# Minibinder variants against methane monooxygenase regulatory protein B

The target was methane monooxygenase regulatory protein B from Methylosinus trichosporium.

Target sequence: SSAHNAYNAGIMQKTGKAFADEFFAEENQVVHESNAVVLVLMKSDEIDAIIEDIVLKGGKAKNPSIVVEDKAGFWWIKADGAIEIDAAEAGELLGKPFSVYDLLINVSSTVGRAYTLGTKFTITSELMGLDRALTDI

Starting binder sequence: SMDDLIRELKEIVERMKELLRILAKGEDPEVEREYRRLIRKSLEVAKELDENYGVDFEVIVIPPKIGKSGKILPMPIYIIMSVSNN

In silico complex, binder last:
Amino acid sequence: SSAHNAYNAGIMQKTGKAFADEFFAEENQVVHESNAVVLVLMKSDEIDAIIEDIVLKGGKAKNPSIVVEDKAGFWWIKADGAIEIDAAEAGELLGKPFSVYDLLINVSSTVGRAYTLGTKFTITSELMGLDRALTDI
Amino acid sequence: SMDDLIRELKEIVERMKELLRILAKGEDPEVEREYRRLIRKSLEVAKELDENYGVDFEVIVIPPKIGKSGKILPMPIYIIMSVSNN
Repeated sequence: SSAHNAYNAGIMQKTGKAFADEFFAEENQVVHESNAVVLVLMKSDEIDAIIEDIVLKGGKAKNPSIVVEDKAGFWWIKADGAIEIDAAEAGELLGKPFSVYDLLINVSSTVGRAYTLGTKFTITSELMGLDRALTDI
Repeated sequence: SMDDLIRELKEIVERMKELLRILAKGEDPEVEREYRRLIRKSLEVAKELDENYGVDFEVIVIPPKIGKSGKILPMPIYIIMSVSNN
């Protein structure tokens, strides 16, 4: 409803712009000098399967720079440019419902700009995607 | 109810912002643990709002800052609720 939408918009306006200004001011200067992205995921049976079949097969076919490192209880996924994981594809792999929220709960750390769009989680070195999401508020 | 969940999410997000400002200034294991607990709870509430009430979210993850020691600090997850455009 209109009242509900106004409430949500108020949250987005206060949170998005001020928060982004606080955290992005220093990091926006080096986009051309660093294409590196890092996605750190907590290990689990579900995440292990996603690493093996989606990241190391489909993901690496799309972005050959992807390297996955086993660091104790975590998978470190490193790449140039971007990493994309489609939760719908993960659901098909796992044989059960799997949403972007189920993926996000396992994200431990990132280097790069991460966002969701539909069923897809993306982390990218490009500032434009993140800037667009924030300014569309 | 939907309104209760939205109120809960708003409260969680405000607390997360407070903790993130602390973490941006230095490492604090207790604050980090609480921040990660709130990340999980916020995503559970967002999932429920999406699945049960059709609230559409864009989740934007803010990259971690490199701390004064040169270590990558824990990544903050920032949930931005968006209103669908017609």

Nothing was measured in the laboratory; all structures and outcomes here are computed predictions.

Trial 1. R36H replaced Arg36, in the binder's second helix, which had no consistent contact with the target. The substitution was predicted to neither help nor hurt binding, and the starting design remained the running best. His36 did not engage the target either. The binder settled differently, gaining contacts with target Tyr7 and losing the salt bridge from its Arg21 to target Glu22.

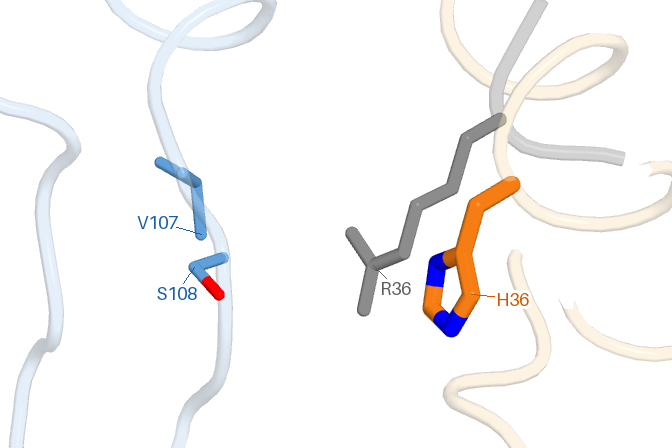
R36H near target Val107 and Ser108, with the old side chain in gray, the new one in orange and target residues in blue. Throughout, dashed lines are the polar contacts of just the one model drawn; only those that persist from model to model count as bonds in the text.

Trial 2. P63Y changed Pro63, in the binder's first strand, which rested against target Gly112. Modelled target engagement was comparable to the running best, and proline was retained. Tyr63 lay against target Ser109 and Thr110 instead, so the larger ring seems to have traded one surface for another without net benefit.

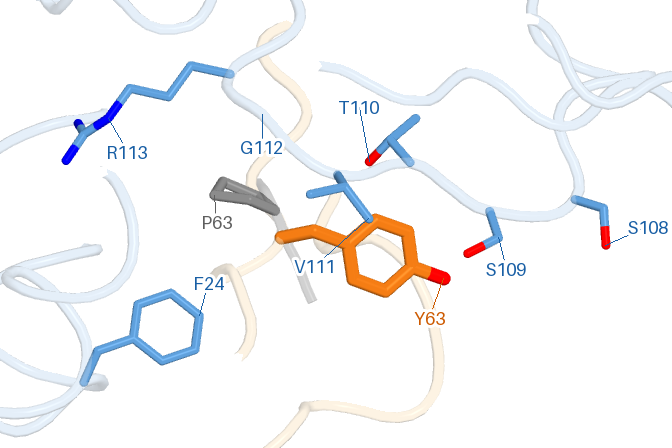
P63Y with target Ser109, Thr110, Gly112 and their neighbours.

Trial 3. A24K/K65P/Y78F altered the binder's first helix and both strands. Ala24 had grazed target Phe23, Lys65 had grazed target Phe23 and Glu27, and Tyr78 had no regular partner. The variant was expected to equal the running best in binding and was set aside. Lys24 hydrogen-bonded to the backbone of target Phe23, Pro65 met target Phe24 and Glu27, and Phe78 met target Phe19 and Ala20. Losses elsewhere, including the salt bridge from binder Lys47 to target Asp102, may have offset these gains.

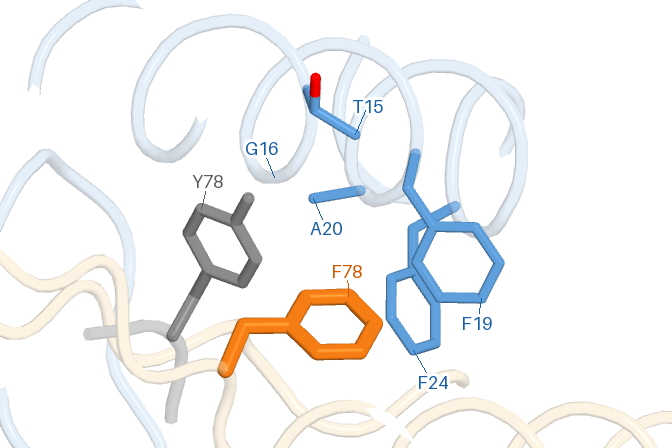
Y78F with target Phe19, Ala20 and Phe24.

Trial 4. K47Y/L73N changed the binder's second helix and second strand. Lys47 had lain against target Tyr101 and paired with target Asp102, while Leu73 had no lasting contact. The pair was predicted to hurt binding severely and was dropped. The binder could no longer be placed reliably on the target, so no new contacts could be read, and this trial alone could not apportion the damage.

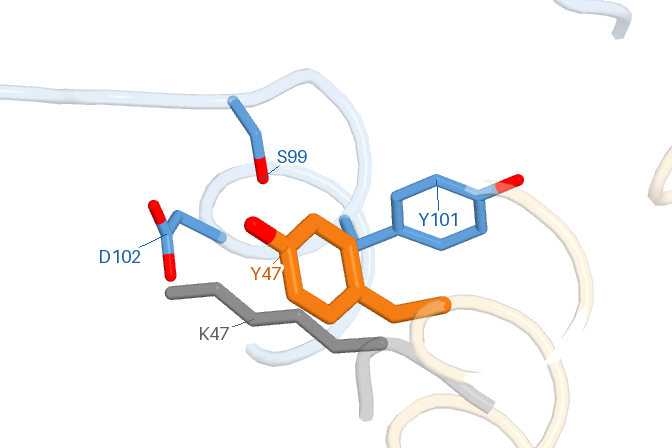
K47Y, from K47Y/L73N, with target Ser99, Tyr101 and Asp102.

Trial 5. I6L replaced Ile6, in the binder's first helix, which only brushed target His4 and Asn8. Computed engagement stayed level with the running best, and the variant was not adopted. Leu6 reached Ser2, Ala3 and Ala6 at the target's amino terminus, but the repositioned binder gave up contacts with target Phe19, Glu22 and Leu130, apparently an even exchange.

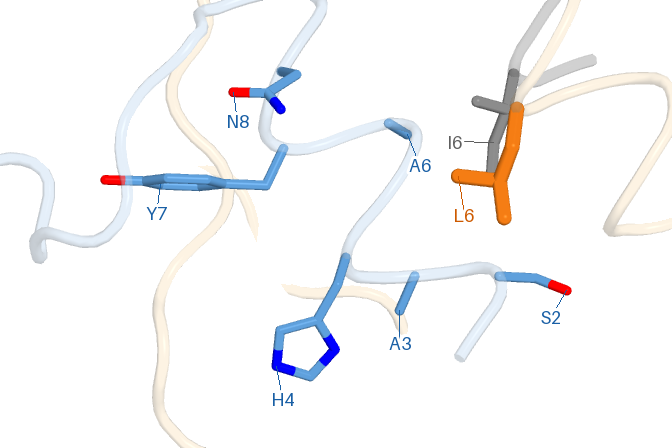
I6L with target Ser2, Ala3, His4, Ala6 and Asn8.

Trial 6. K47Y alone replaced the binder lysine that touched target Tyr101 and Asp102. The variant was expected to fall far short of the running best in binding and was discarded. Again no reliable bound arrangement emerged, so L73N was not needed for the earlier loss. Lysine plausibly suits this site because its slender chain can lie along the ring while its charge meets the aspartate. The salt bridge had disappeared in trial 3 without net cost, however, so tyrosine's bulk may also have mattered.

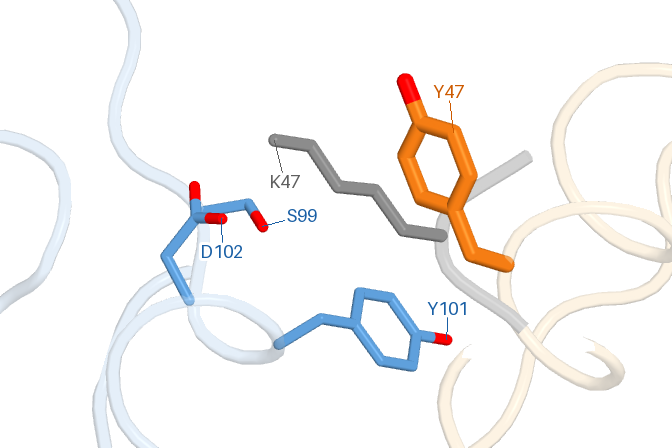
K47Y with target Ser99, Tyr101 and Asp102.

Trial 7. R36Y put an aromatic ring in place of binder Arg36, which lacked a stable target partner. It made no appreciable difference to predicted binding, and arginine stayed. Like histidine before it, Tyr36 found no lasting contact, which probably explains the indifference. Elsewhere the first helix picked up target Tyr7, Met12 and Thr15, while binder Pro63 left target Gly112.

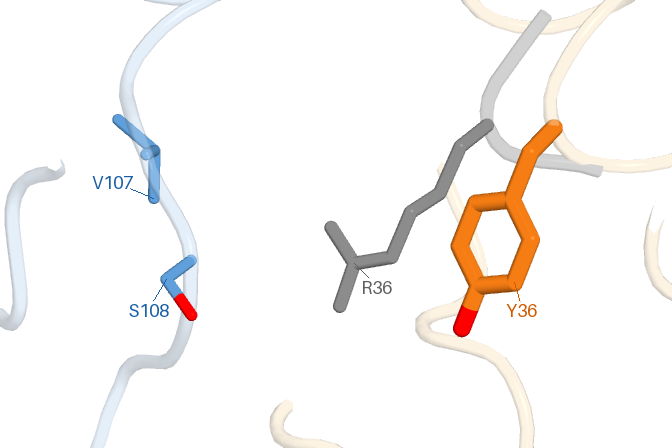
R36Y with target Val107 and Ser108.

Trial 8. L43I moved the side-chain branch of Leu43, in the binder's second helix, which sat against target Leu104 and Ile105. Modelled engagement improved, and the variant became the running best. Ile43 kept those partners and added target Tyr101, while binder Leu73 and Ile77 came against target Phe24. In this background, the gain may have come from a better fit to the hydrophobic patch, from the accompanying movement of the binder, or from both.

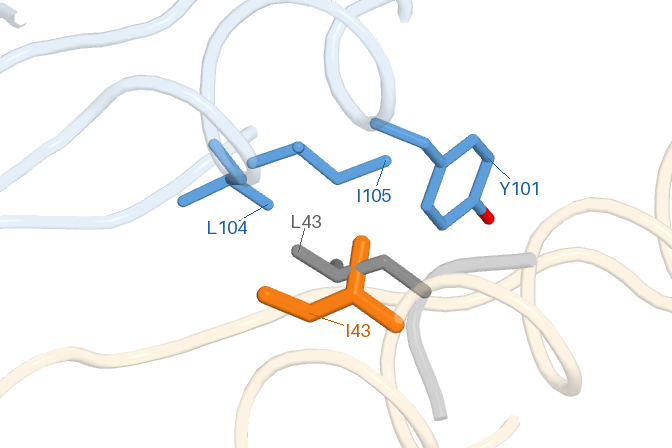
L43I with target Tyr101, Leu104 and Ile105.

Trial 9. D3Y replaced Asp3, near the start of the binder's first helix and without a regular target contact. It was predicted to hurt binding and was not kept. Tyr3 reached target Tyr7, but binder Ile43 lost target Ile105, and binder Lys10 came close to the likewise positive target Lys14. The cost probably lay in this rearrangement more than in the tyrosine itself.

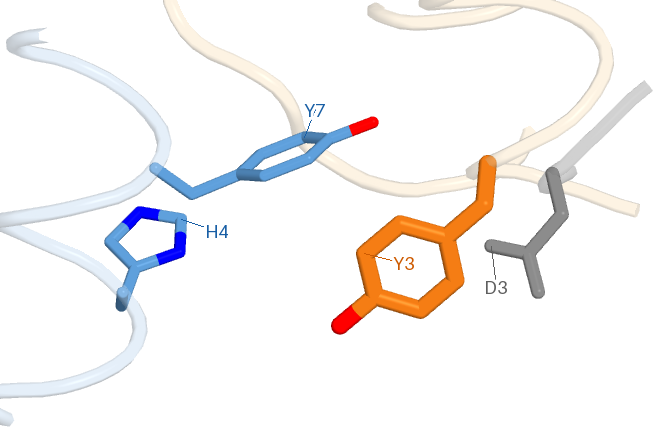
D3Y with target His4 and Tyr7.

Trial 10. E58Q/I62D altered the binder's first strand, where Glu58 touched target Leu117 and Ile62 touched target Phe24 and Leu130. The variant was expected to surpass the running best in binding, and both substitutions were carried forward. Gln58 hydrogen-bonded to the backbone of target Thr116, and Asp62 formed a salt bridge with target Arg113. Polar partners matched to the target's strand may have outweighed the lost hydrophobic contacts, though neither substitution was tested alone.

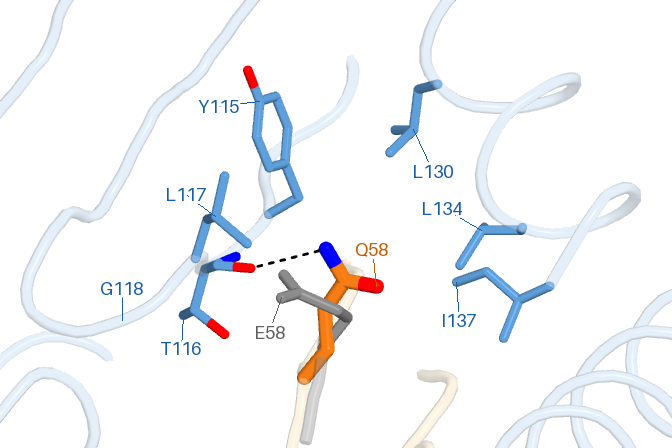
E58Q with target Tyr115, Thr116 and Leu117.

Trial 11. E44R reversed the charge of Glu44, a residue of the binder's second helix with no persistent target contact. Computed engagement rose above that of the running best, and the substitution was kept. Arg44 leaned on target Ile105, and binder Tyr78 gained target Ala20. The arginine formed no salt bridge with the target, so its long chain may have helped by covering more of the hydrophobic patch.

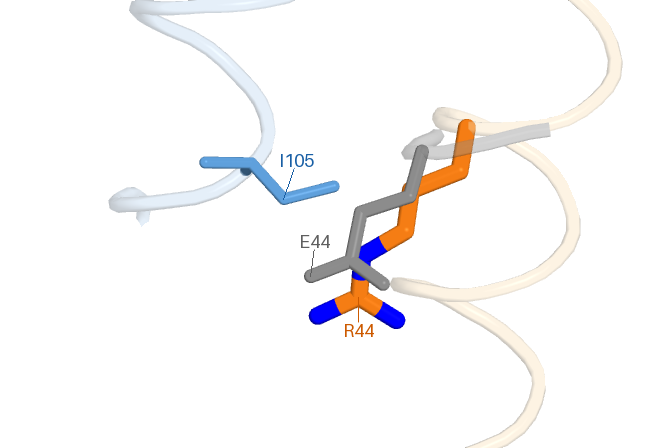
E44R with target Ile105.

Trial 12. K17E reversed the charge of Lys17, in the binder's first helix, which lay on target Phe19. The prediction was that it probably hurt binding, and lysine was retained. Glu17 still touched Phe19 and added target Tyr7, but binder Tyr78 and Ile80 lost target Ala20 and Leu134, respectively. The contacts at position 17 itself did not explain the result.

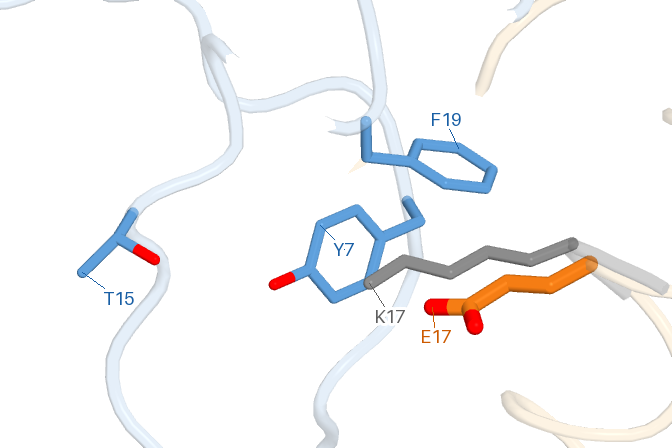
K17E with target Tyr7, Thr15 and Phe19.

Trial 13. D3Y/I6L/P64V combined two earlier substitutions in the binder's first helix with one in its first strand. In the running best, Asp3 and Ile6 had no consistent partners, and Pro64 skimmed target Thr110. The variant was expected to bind better than the running best and took its place. Leu6 rested on target Tyr7, which Tyr3 only grazed, and Val64 lightly touched target Asn28 and Val30. Binder Lys65 gained backbone hydrogen bonding with Asn28, perhaps because removing proline freed the neighbouring chain. P64V was never isolated, however, so the credit belongs to the combination.

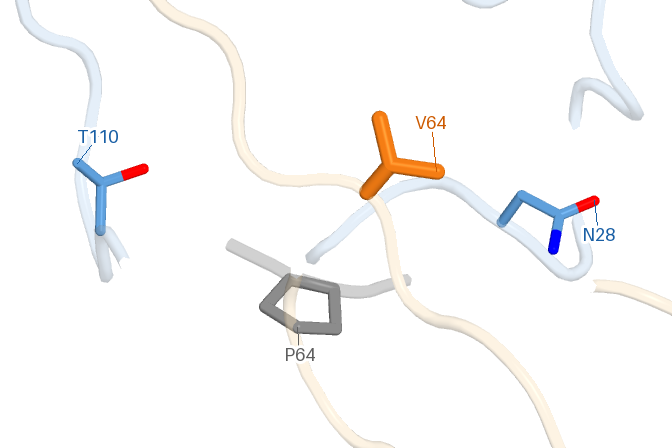
P64V with target Asn28 and Thr110.

Trial 14. V61I/V83T changed a valine in each binder strand. Val61 paired through its backbone with target Ala114, and Val83 touched target His4. Modelled engagement was similar to the running best, and neither substitution was kept. Ile61 preserved the backbone bond, which needs no particular side chain, and reached target Leu104, while Thr83 had no stable partner. The gains and losses may have cancelled.

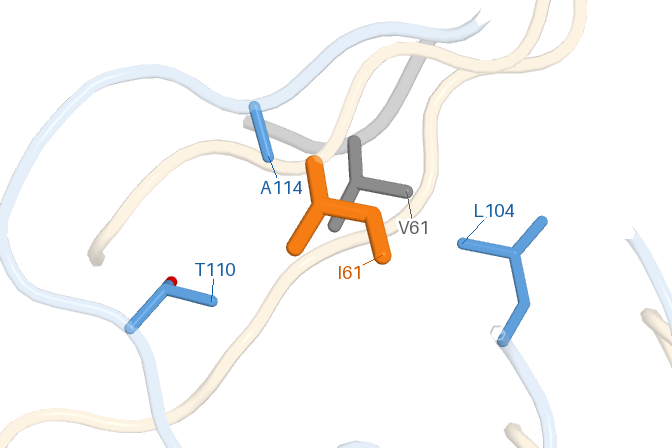
V61I with target Leu104, Thr110 and Ala114.

Trial 15. I39Y replaced Ile39, in the binder's second helix, which had no sustained contact with the target. The variant was expected to outdo the running best in binding and was adopted. Tyr39 lay against target Leu104 and hydrogen-bonded to its backbone. A longer side chain with a polar tip probably bridged a gap that isoleucine could not, outweighing the first helix's lost contacts with target Tyr7, Gly10 and Phe23.

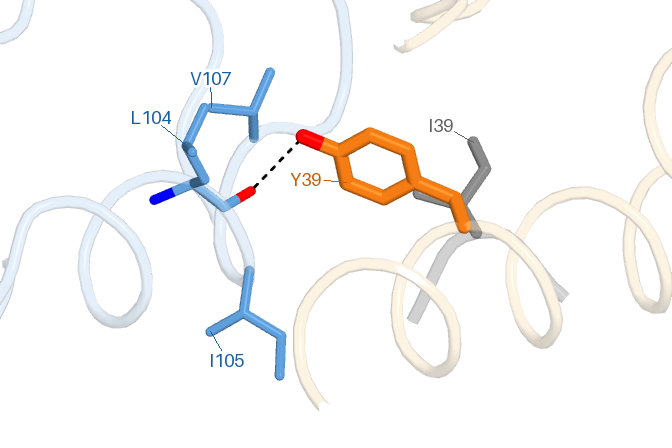
I39Y with target Leu104, Ile105 and Val107.

Trial 16. Q58P replaced Gln58, in the binder's first strand, which hydrogen-bonded to the backbone of target Thr116. It was predicted to weaken binding, and glutamine stayed. Pro58 made only glancing contact with Thr116, and the hydrogen bond was gone. Proline's constrained backbone may also have suited the strand poorly, right beside the pairing of binder Val59 with the target.

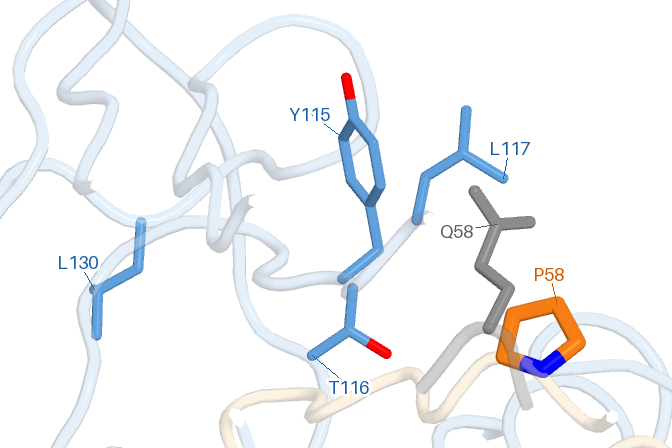
Q58P with target Tyr115, Thr116 and Leu117.

Trial 17. I43L restored leucine where binder Ile43 touched target Tyr101, Leu104 and Ile105. Computed engagement was on a par with the running best, which kept isoleucine. Leu43 held Leu104 and Ile105 but not Tyr101, and binder Arg44 lost Ile105, while the first helix gained contacts near the target's amino terminus. The advantage of isoleucine in trial 8 therefore seems to have depended on the surrounding sequence.

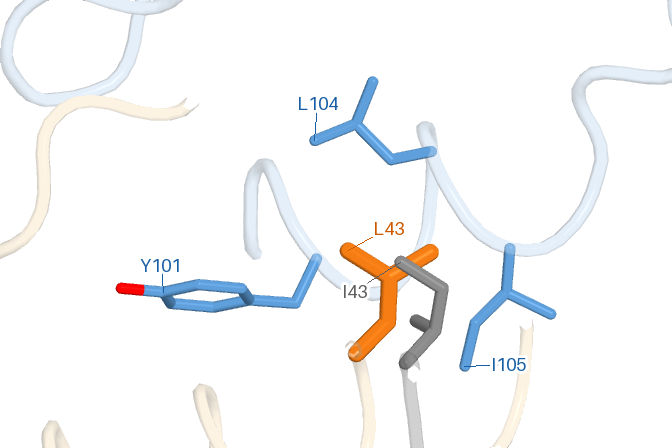
I43L with target Tyr101, Leu104 and Ile105.

Trial 18. A46L enlarged Ala46, in the binder's second helix, which sat against target Tyr101. The variant was expected to match the running best in binding and was not taken forward. Leu46 touched the same tyrosine and found no further partner, suggesting that the extra bulk was accommodated but added little.

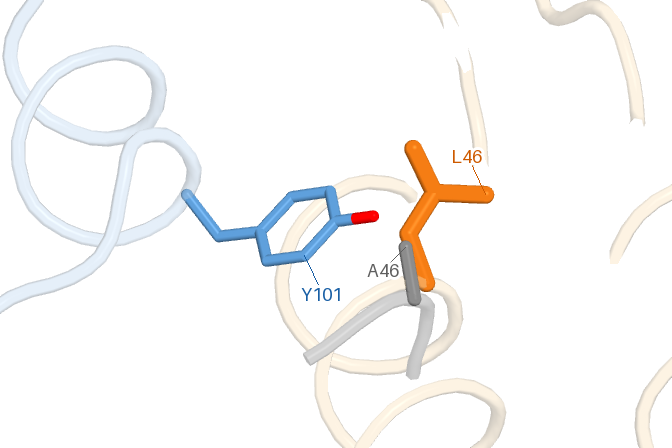
A46L with target Tyr101.

The best design overall was that of trial 15, carrying D3Y/I6L/I39Y/L43I/E44R/E58Q/I62D/P64V. Its predicted binding was far better than that of the starting design, and its interface was modelled with confidence.

Final binder sequence: SMYDLLRELKEIVERMKELLRILAKGEDPEVEREYRRLYRKSIRVAKELDENYGVDFQVIVDPVKIGKSGKILPMPIYIIMSVSNN

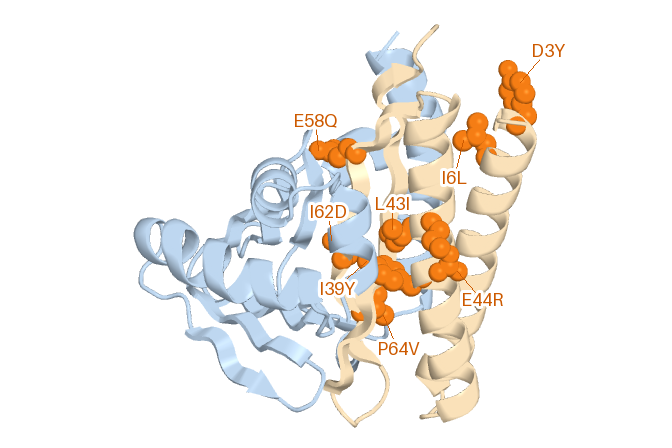
The whole final complex, with the target in pale blue, the binder in pale orange and side chains that differ from the start as orange spheres.

The predictions favor a binder whose second helix covers target Tyr101, Leu104 and Ile105. That means tyrosine at binder position 39 to reach Leu104 and its backbone, a branched hydrophobic residue at 43, and arginine at 44 against Ile105. Alanine suffices at 46. Binder Lys47 lies along Tyr101 and pairs with target Asp102, while binder Asp50, which was never varied, hydrogen-bonds to Tyr101.

They also favor a first strand that pairs with the target's backbone, joining binder positions 59 and 61 to target Thr116 and Ala114. Glutamine at 58 and an aspartate at 62 facing target Arg113 were favored together. In the final model, the first helix laid binder Lys17, Leu20, Arg21 and Ala24 over the surface formed by target Phe19 and Phe23.

The substitutions to avoid, according to the predictions, are tyrosine at binder position 47 above all, proline at 58 and probably glutamate at 17. Added contacts with the target's amino terminus were an unreliable guide to predicted binding, since they came with losses elsewhere on the interface.